# Tuning a nanobody against a VapC family toxin

The starting design is a 112-residue nanobody that lays all three CDRs and part of its framework against a Chitinophagaceae VapC family toxin, from a type II toxin-antitoxin system. All structures and binding outcomes here are computed predictions, not assay results.

Target sequence: MVNRYLLDTNIIIARFDESLPEKGKNFLDKIGSELSVITRIELLGWGSLTVETYIRMTDFVNDSIVYLLTESITRKAIDLRQTFKRLKTPDAIIAATAIEHGLALVTRNLDDFKQIPGLTIIKPFDLN

Starting nanobody: EVQLVESGGGLVQAGGSLRLSCVASGITLGPYYMAWYRQPPGNERDWVATIYDDRTYYADSVKGRFTVSRDNAKNTLYLQMNSLEPEDTATYYCWDFPHDIWGQGTLVTVSS

Numbering is sequential along each chain, without an antibody scheme. CDR1 and CDR3 gather around target Ile13 and Trp46, while CDR2 faces the acidic target residues Glu42 and Asp91. In the binder's framework, Tyr37 hydrogen-bonds to target Asp17, Trp47 rests on target Arg108, and Asp60 pairs with target Lys123.

Every substitution is made in the binder, on the parent sequence, meaning the best design so far.

## p.Arg55Gly and p.Pro98Leu

In CDR2, Arg55 forms salt bridges with target Glu42 and Asp91. In CDR3, Pro98 sits against target Trp46 and Leu49. In the model, this pair seems highly unfavorable to binding. No reliable pose emerges, and either the lost charge or the lost proline rigidity could be responsible.

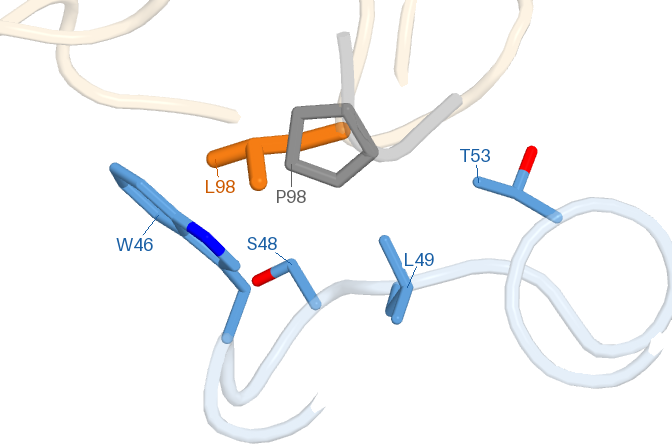
p.Pro98Leu near target Trp46 and Leu49, with the old side chain gray, the new one orange and target residues blue. The close-ups each come from a single predicted structure, whose polar contacts are dashed; the discussion ignores those that don't recur across predictions.

## p.Phe97Leu and p.Asp100Trp

In CDR3, Phe97 nestles among target Ile13, Phe16, Trp46, Thr53 and Met57, while Asp100 grazes target Phe16 and Thr53. Per the model, these substitutions probably lower affinity. The pose is uncertain. Leucine may underfill the hydrophobic patch, or tryptophan may crowd its edge.

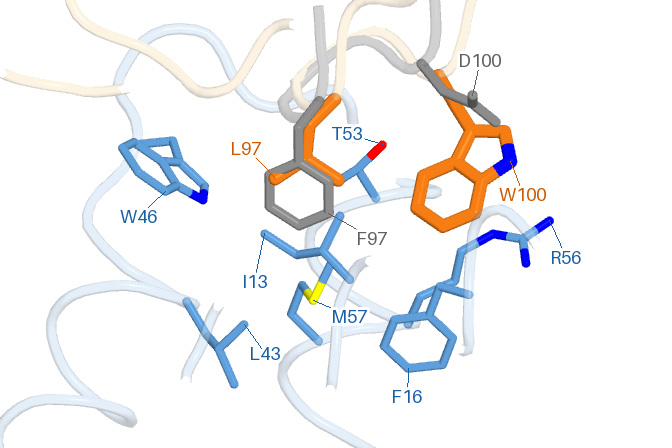
p.Phe97Leu and p.Asp100Trp with target Ile13, Phe16, Trp46 and Met57.

## p.Asp54Tyr

Asp54 in CDR2 holds target Lys88 through a salt bridge and a backbone hydrogen bond. Versus the parent sequence, this design is predicted to be the stronger binder. Tyr54 gives up both bonds and lies against target Lys88 and Pro90, suggesting that a ring on their nonpolar carbons can outweigh a charge pair. It is carried forward.

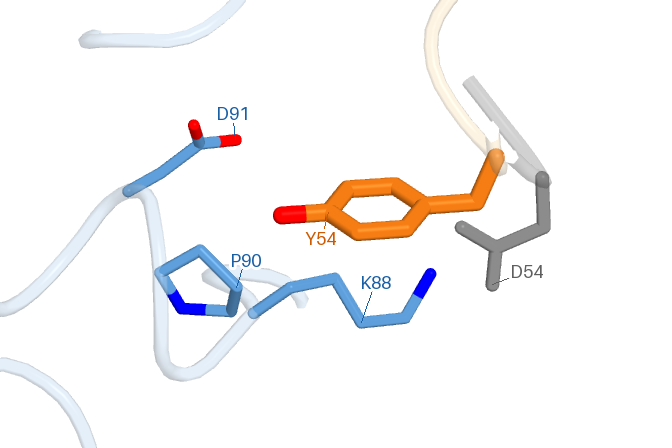
p.Asp54Tyr with target Lys88, Pro90 and Asp91.

## p.Ile27Gly and p.Arg55Tyr

Ile27 in CDR1 only brushes target Ser48, whereas Arg55 bridges target Glu42 and Asp91. The thing to know about this pair is that it greatly weakens the predicted interaction. The model cannot place the binder reliably. Tyrosine's lack of charge is a plausible cause, though glycine may also loosen CDR1.

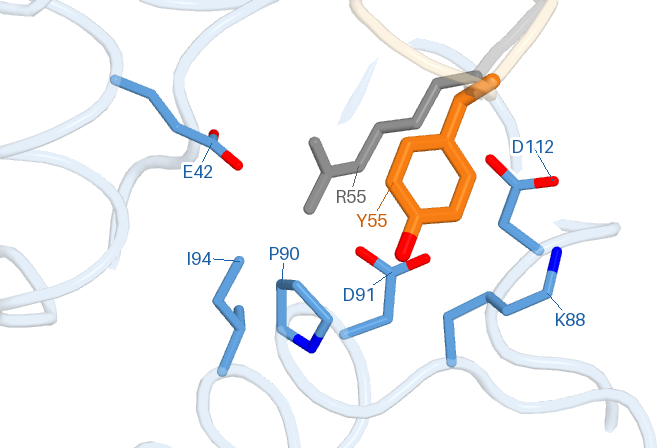
p.Arg55Tyr overlaid on the parent pose, near target Glu42 and Asp91.

## p.Asp53Leu and p.Tyr57Thr

In CDR2, Asp53 sits close to the like-charged target Glu42, and Tyr57 contacts target Asn10 and Asn109. It seems from the prediction that these substitutions favor binding. Leu53 now leans on target Glu42, Thr57 keeps target Asn109, and binder Tyr52 trades contact with target Trp46 for a hydrogen bond to target Asn10. Relieved repulsion and extra room for Tyr52 could each contribute. Both substitutions join the parent sequence.

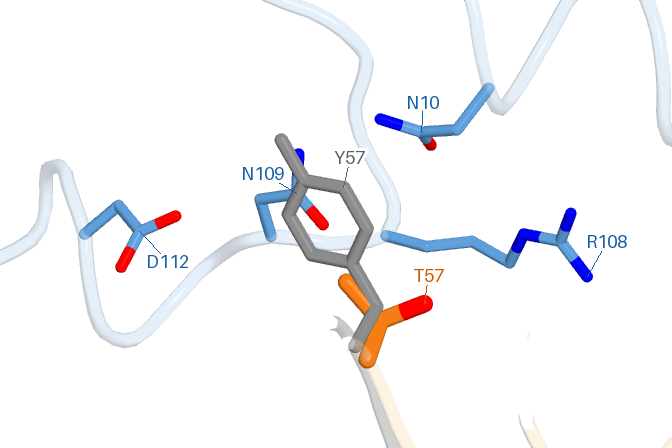
p.Tyr57Thr with target Asn10, Arg108 and Asn109.

## p.Pro31Met and p.Leu53Tyr

Pro31 in CDR1 hardly reaches target Trp46, and Leu53 rests on target Glu42. Per the model, the pair probably boosts affinity. Met31 stays peripheral, while Tyr53 keeps the Glu42 contact, hydrogen-bonds to that residue's backbone and reaches target Trp46. The contacts point toward tyrosine's ring and hydroxyl, although neither substitution is tested alone. Both are kept.

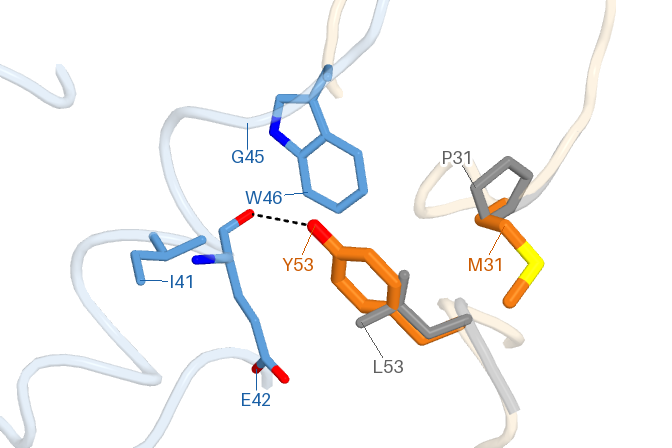
p.Leu53Tyr and p.Pro31Met with target Glu42, Gly45 and Trp46.

## p.Arg55His and p.Thr56Ser

Arg55 pairs with target Glu42 and Asp91, and its neighbor Thr56 skims target Asn109. Versus the parent sequence, this design is expected to be the weaker binder. His55 hydrogen-bonds to target Asp91, Asn109 and Asp112, while Ser56 makes no lasting contact. A shorter, mostly neutral histidine probably cannot make up for the salt bridges.

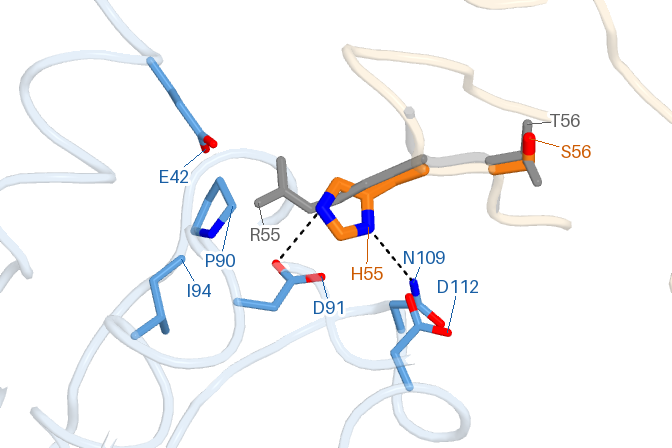
p.Arg55His and p.Thr56Ser with target Glu42, Asp91, Asn109 and Asp112.

## p.Tyr53Phe and p.Arg55Glu

Tyr53 bonds to the backbone of target Glu42, and Arg55 engages that residue's carboxylate along with target Asp91. The main point is that this pair sharply weakens the modelled interaction. There is no dependable pose, but glutamate would put a negative charge among acids, and phenylalanine lacks the bonding hydroxyl.

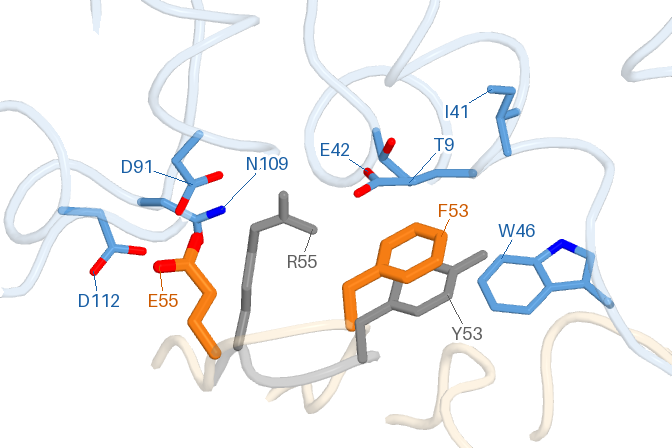
p.Arg55Glu and p.Tyr53Phe overlaid on the parent pose, near target Glu42, Trp46 and Asp91.

## p.Tyr33Leu and p.Tyr53Met

Tyr33 in CDR1 touches target Asn10, Ile13 and Trp46 and hydrogen-bonds to target Arg108. Tyr53 spans target Glu42 and Trp46. Placed in the parent sequence, these substitutions appear very unfavorable to predicted binding. The placement is unresolved; losing both rings beside target Trp46, along with their hydroxyls, may explain the drop.

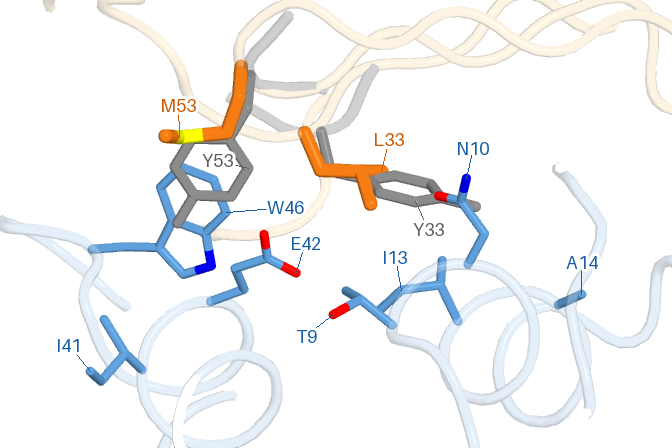
p.Tyr33Leu and p.Tyr53Met with target Asn10, Ile13, Glu42 and Trp46.

## p.Tyr54Asp and p.Pro98Ser

By now Tyr54 only grazes target Lys88. Pro98 lies against target Trp46 and Leu49, and its backbone bonds to target Thr50 and Thr53. Per the model, the pair probably lowers affinity a great deal. Asp54 regains its salt bridge. Ser98 hydrogen-bonds to target Trp46 but loses the packing there and the bond to target Thr53. Aspartate was already the poorer option at 54, and losing proline's ring plausibly adds to the cost.

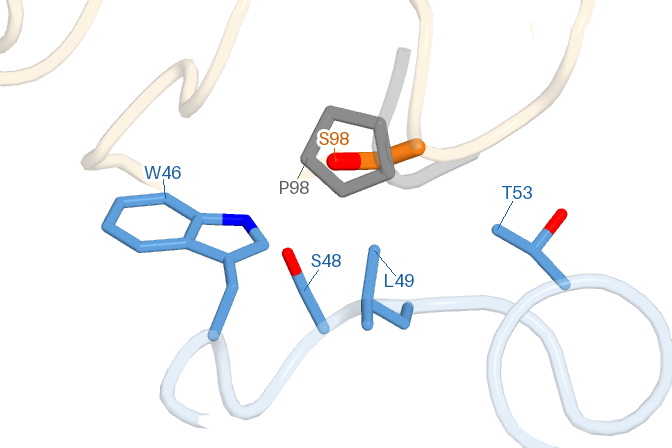
p.Pro98Ser with target Trp46, Leu49 and Thr53.

## p.Tyr33Arg

Tyr33 lies among target Asn10, Ile13 and Trp46 while bonding to target Arg108. Against the parent sequence, this design is predicted to be a far weaker binder. No trustworthy pose results. Arginine likely suits the partly hydrophobic site poorly and may be repelled by target Arg108.

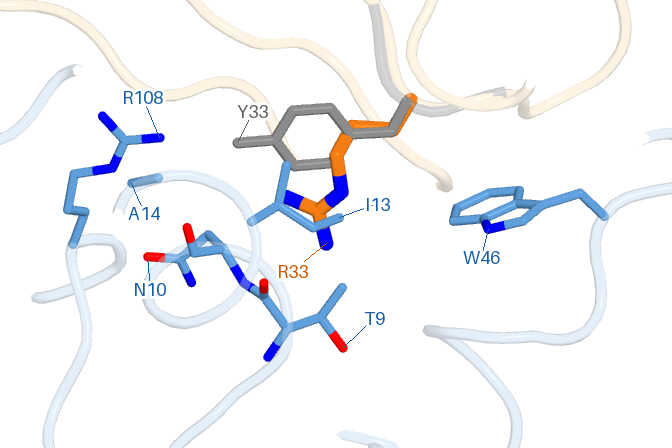
p.Tyr33Arg overlaid on the parent pose, near target Ile13, Trp46 and Arg108.

## p.Tyr52Gly and p.Thr57Ser

Tyr52 in CDR2 covers target Thr9 and Asn10 and hydrogen-bonds to target Asn10 and Asn109. Thr57 also touches target Asn109. The thing to know is that this pair severely weakens the computed interaction. The model settles on no clear pose, perhaps because trimming both side chains leaves a gap over those asparagines.

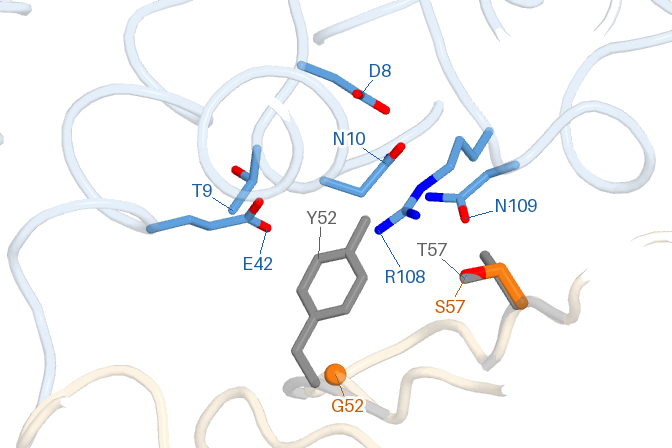
p.Tyr52Gly and p.Thr57Ser overlaid on the parent pose, near target Thr9, Asn10 and Asn109.

## p.Tyr32Gly

Tyr32 in CDR1 lies along target Trp46 and Gly47 and hydrogen-bonds to target Ser48. It seems this substitution is unfavorable to modelled binding. Gly32 scarcely meets target Trp46, and binder Tyr33 loses its bond to target Arg108. Tyr32 therefore probably both grips the target loop and steadies its neighbor.

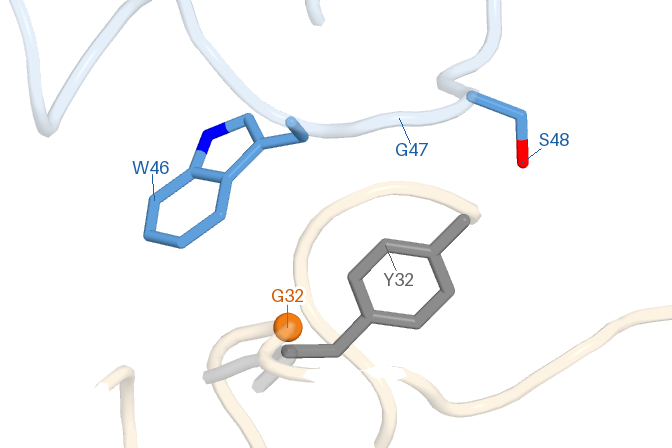
p.Tyr32Gly with target Trp46, Gly47 and Ser48.

## p.Arg55Asn and p.Thr57Gln

Arg55 links target Glu42 and Asp91, and Thr57 rests on target Asn109. According to the model, this pair probably cuts affinity steeply. Gln57 preserves its contact, but Asn55 finds no steady partner, suggesting that a short, neutral amide lacks the reach and charge these acids call for.

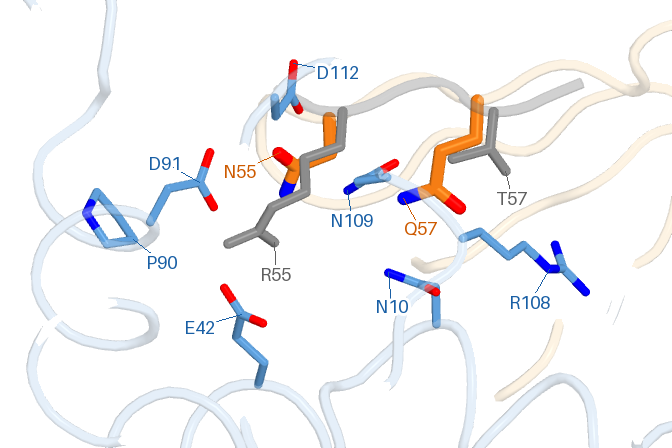
p.Thr57Gln and p.Arg55Asn with target Glu42, Asp91 and Asn109.

## p.Tyr53Trp and p.Arg55Tyr

Tyr53 and Arg55 both engage target Glu42, with Arg55 also reaching target Asp91. Versus the parent sequence, this design is expected to bind much more weakly. Trp53 spreads over target Glu42, Gly45 and Trp46 without the backbone hydrogen bond, and Tyr55 hydrogen-bonds to target Asp91. Added aromatic surface apparently cannot repay the lost polar interactions.

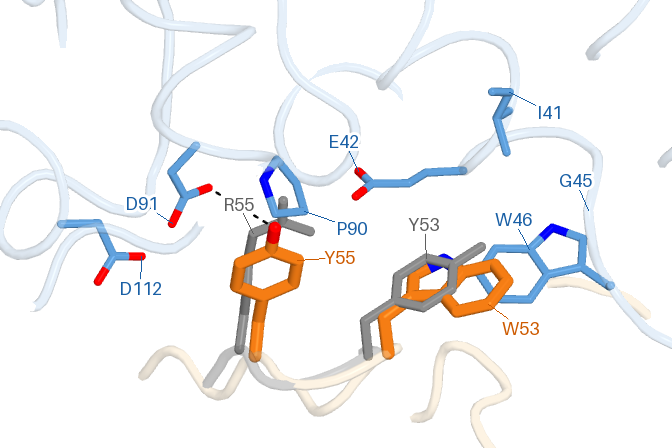
p.Tyr53Trp and p.Arg55Tyr with target Glu42, Gly45, Trp46 and Asp91.

## p.Tyr52Gln and p.Trp95Phe

Tyr52 bonds to target Asn10 and Asn109, while Trp95 in CDR3 presses on target Ile13 and Asp17. What matters here is that the pair greatly weakens the predicted interaction. Without a reliable pose, contacts cannot say why, though both substitutions remove aromatic surface.

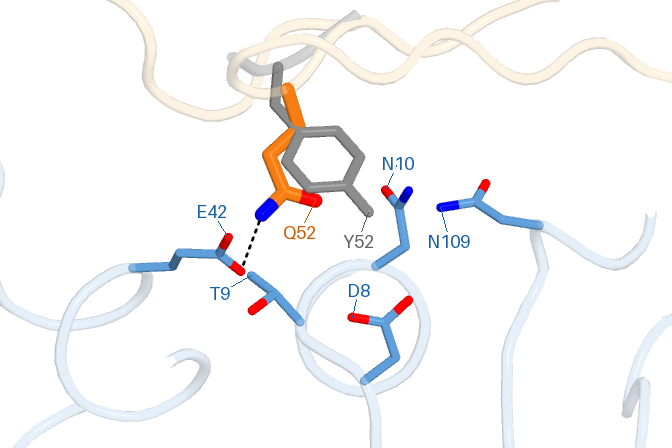
p.Tyr52Gln with target Thr9, Asn10 and Asn109.

## p.Tyr32Met and p.Arg55Asn

Tyr32 holds the target loop from Trp46 to Ser48, and Arg55 holds target Glu42 and Asp91. Together, the substitutions seem strongly unfavorable to computed binding. Met32 merely brushes the loop, and Asn55 hardly reaches target Asp91 and Asp112, so two separate anchors probably slip at once.

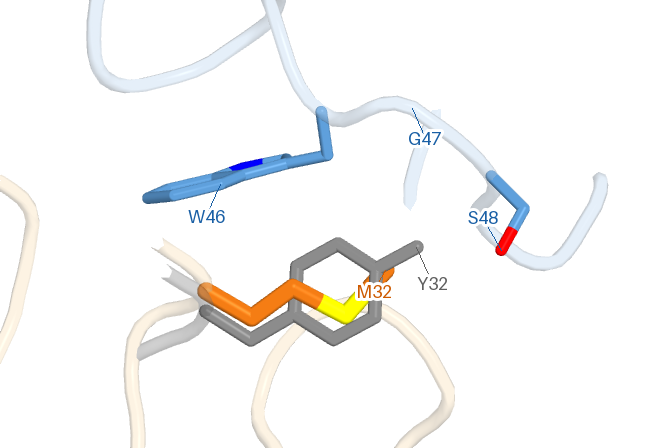
p.Tyr32Met with target Trp46, Gly47 and Ser48.

## p.Tyr53Asp and p.His99Arg

Tyr53 contacts target Glu42 and Trp46. His99 in CDR3 bonds to the side chain and backbone of target Ser48 and touches target Leu49. Per the model, this pair probably lowers affinity sharply. Asp53 brings negative charge back beside target Glu42, while Arg99 stays on target Ser48 but loses the backbone bond and the leucine contact. Either could contribute.

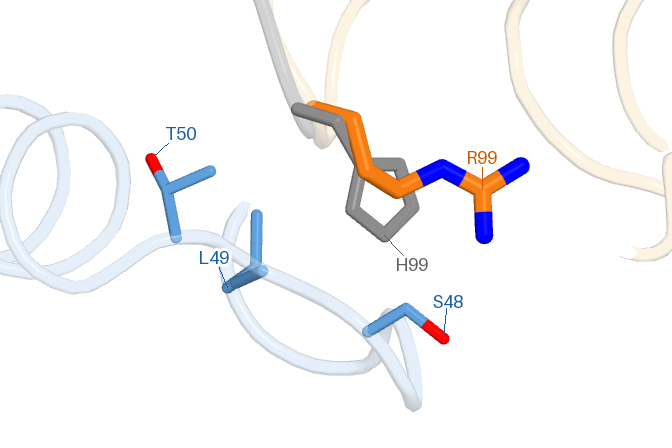
p.His99Arg with target Ser48, Leu49 and Thr50.

## p.Tyr32Ser and p.Phe97Asn

Tyr32 and Phe97 both touch target Trp46, and Phe97 also meets target Ile13, Thr53 and Met57. Compared with the parent sequence, this design is predicted to be much the weaker binder. Its pose is uncertain; small polar side chains presumably leave the hydrophobic patch poorly covered.

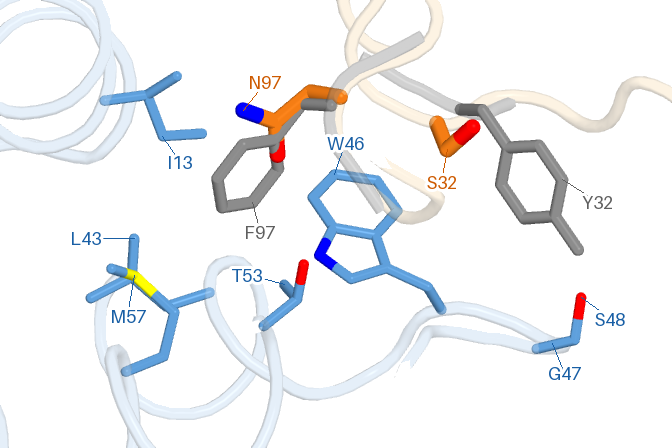
p.Phe97Asn and p.Tyr32Ser overlaid on the parent pose, near target Ile13, Trp46 and Met57.

## What this target wants from a binder

The best design overall carries p.Pro31Met, p.Asp53Tyr, p.Asp54Tyr and p.Tyr57Thr. It is predicted to bind far better than the start, with a confidently modelled interface.

Final nanobody: EVQLVESGGGLVQAGGSLRLSCVASGITLGMYYMAWYRQPPGNERDWVATIYYYRTTYADSVKGRFTVSRDNAKNTLYLQMNSLEPEDTATYYCWDFPHDIWGQGTLVTVSS

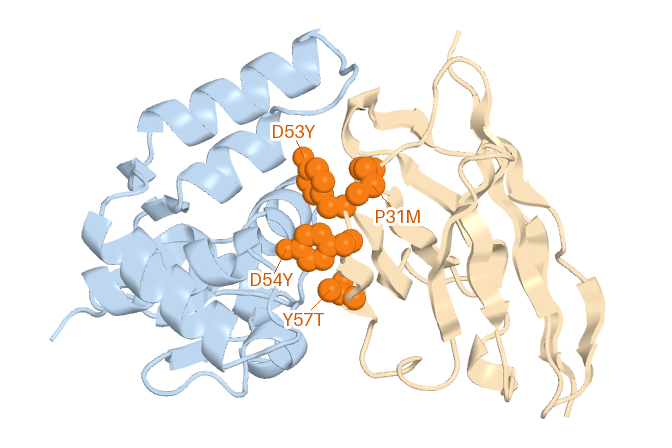
The final complex, with the target pale blue, the binder pale orange and side chains that differ from the start as orange spheres.

Around target Ile13 and Trp46, the predictions favor rings on the binder. Single substitutions support Tyr32 and Tyr33. Trp95, Phe97, Pro98 and His99 also look worth keeping, although they are only ever changed alongside another residue.

At target Glu42 and Asp91, they favor a long, positive side chain at binder position 55. Every design lacking Arg55 fares worse, though each carries a second substitution. Nearby, the preferred binder combination has Tyr52 and Thr57 facing the target's asparagines, Tyr53 bonding to its backbone, and tyrosine over aspartate at 54. Met31 and Tyr54 end up with little target contact, so the final structure does not explain any benefit from them.

The predictions argue against acids at binder positions 53 to 55, arginine at 33, and smaller replacements for the interface aromatics.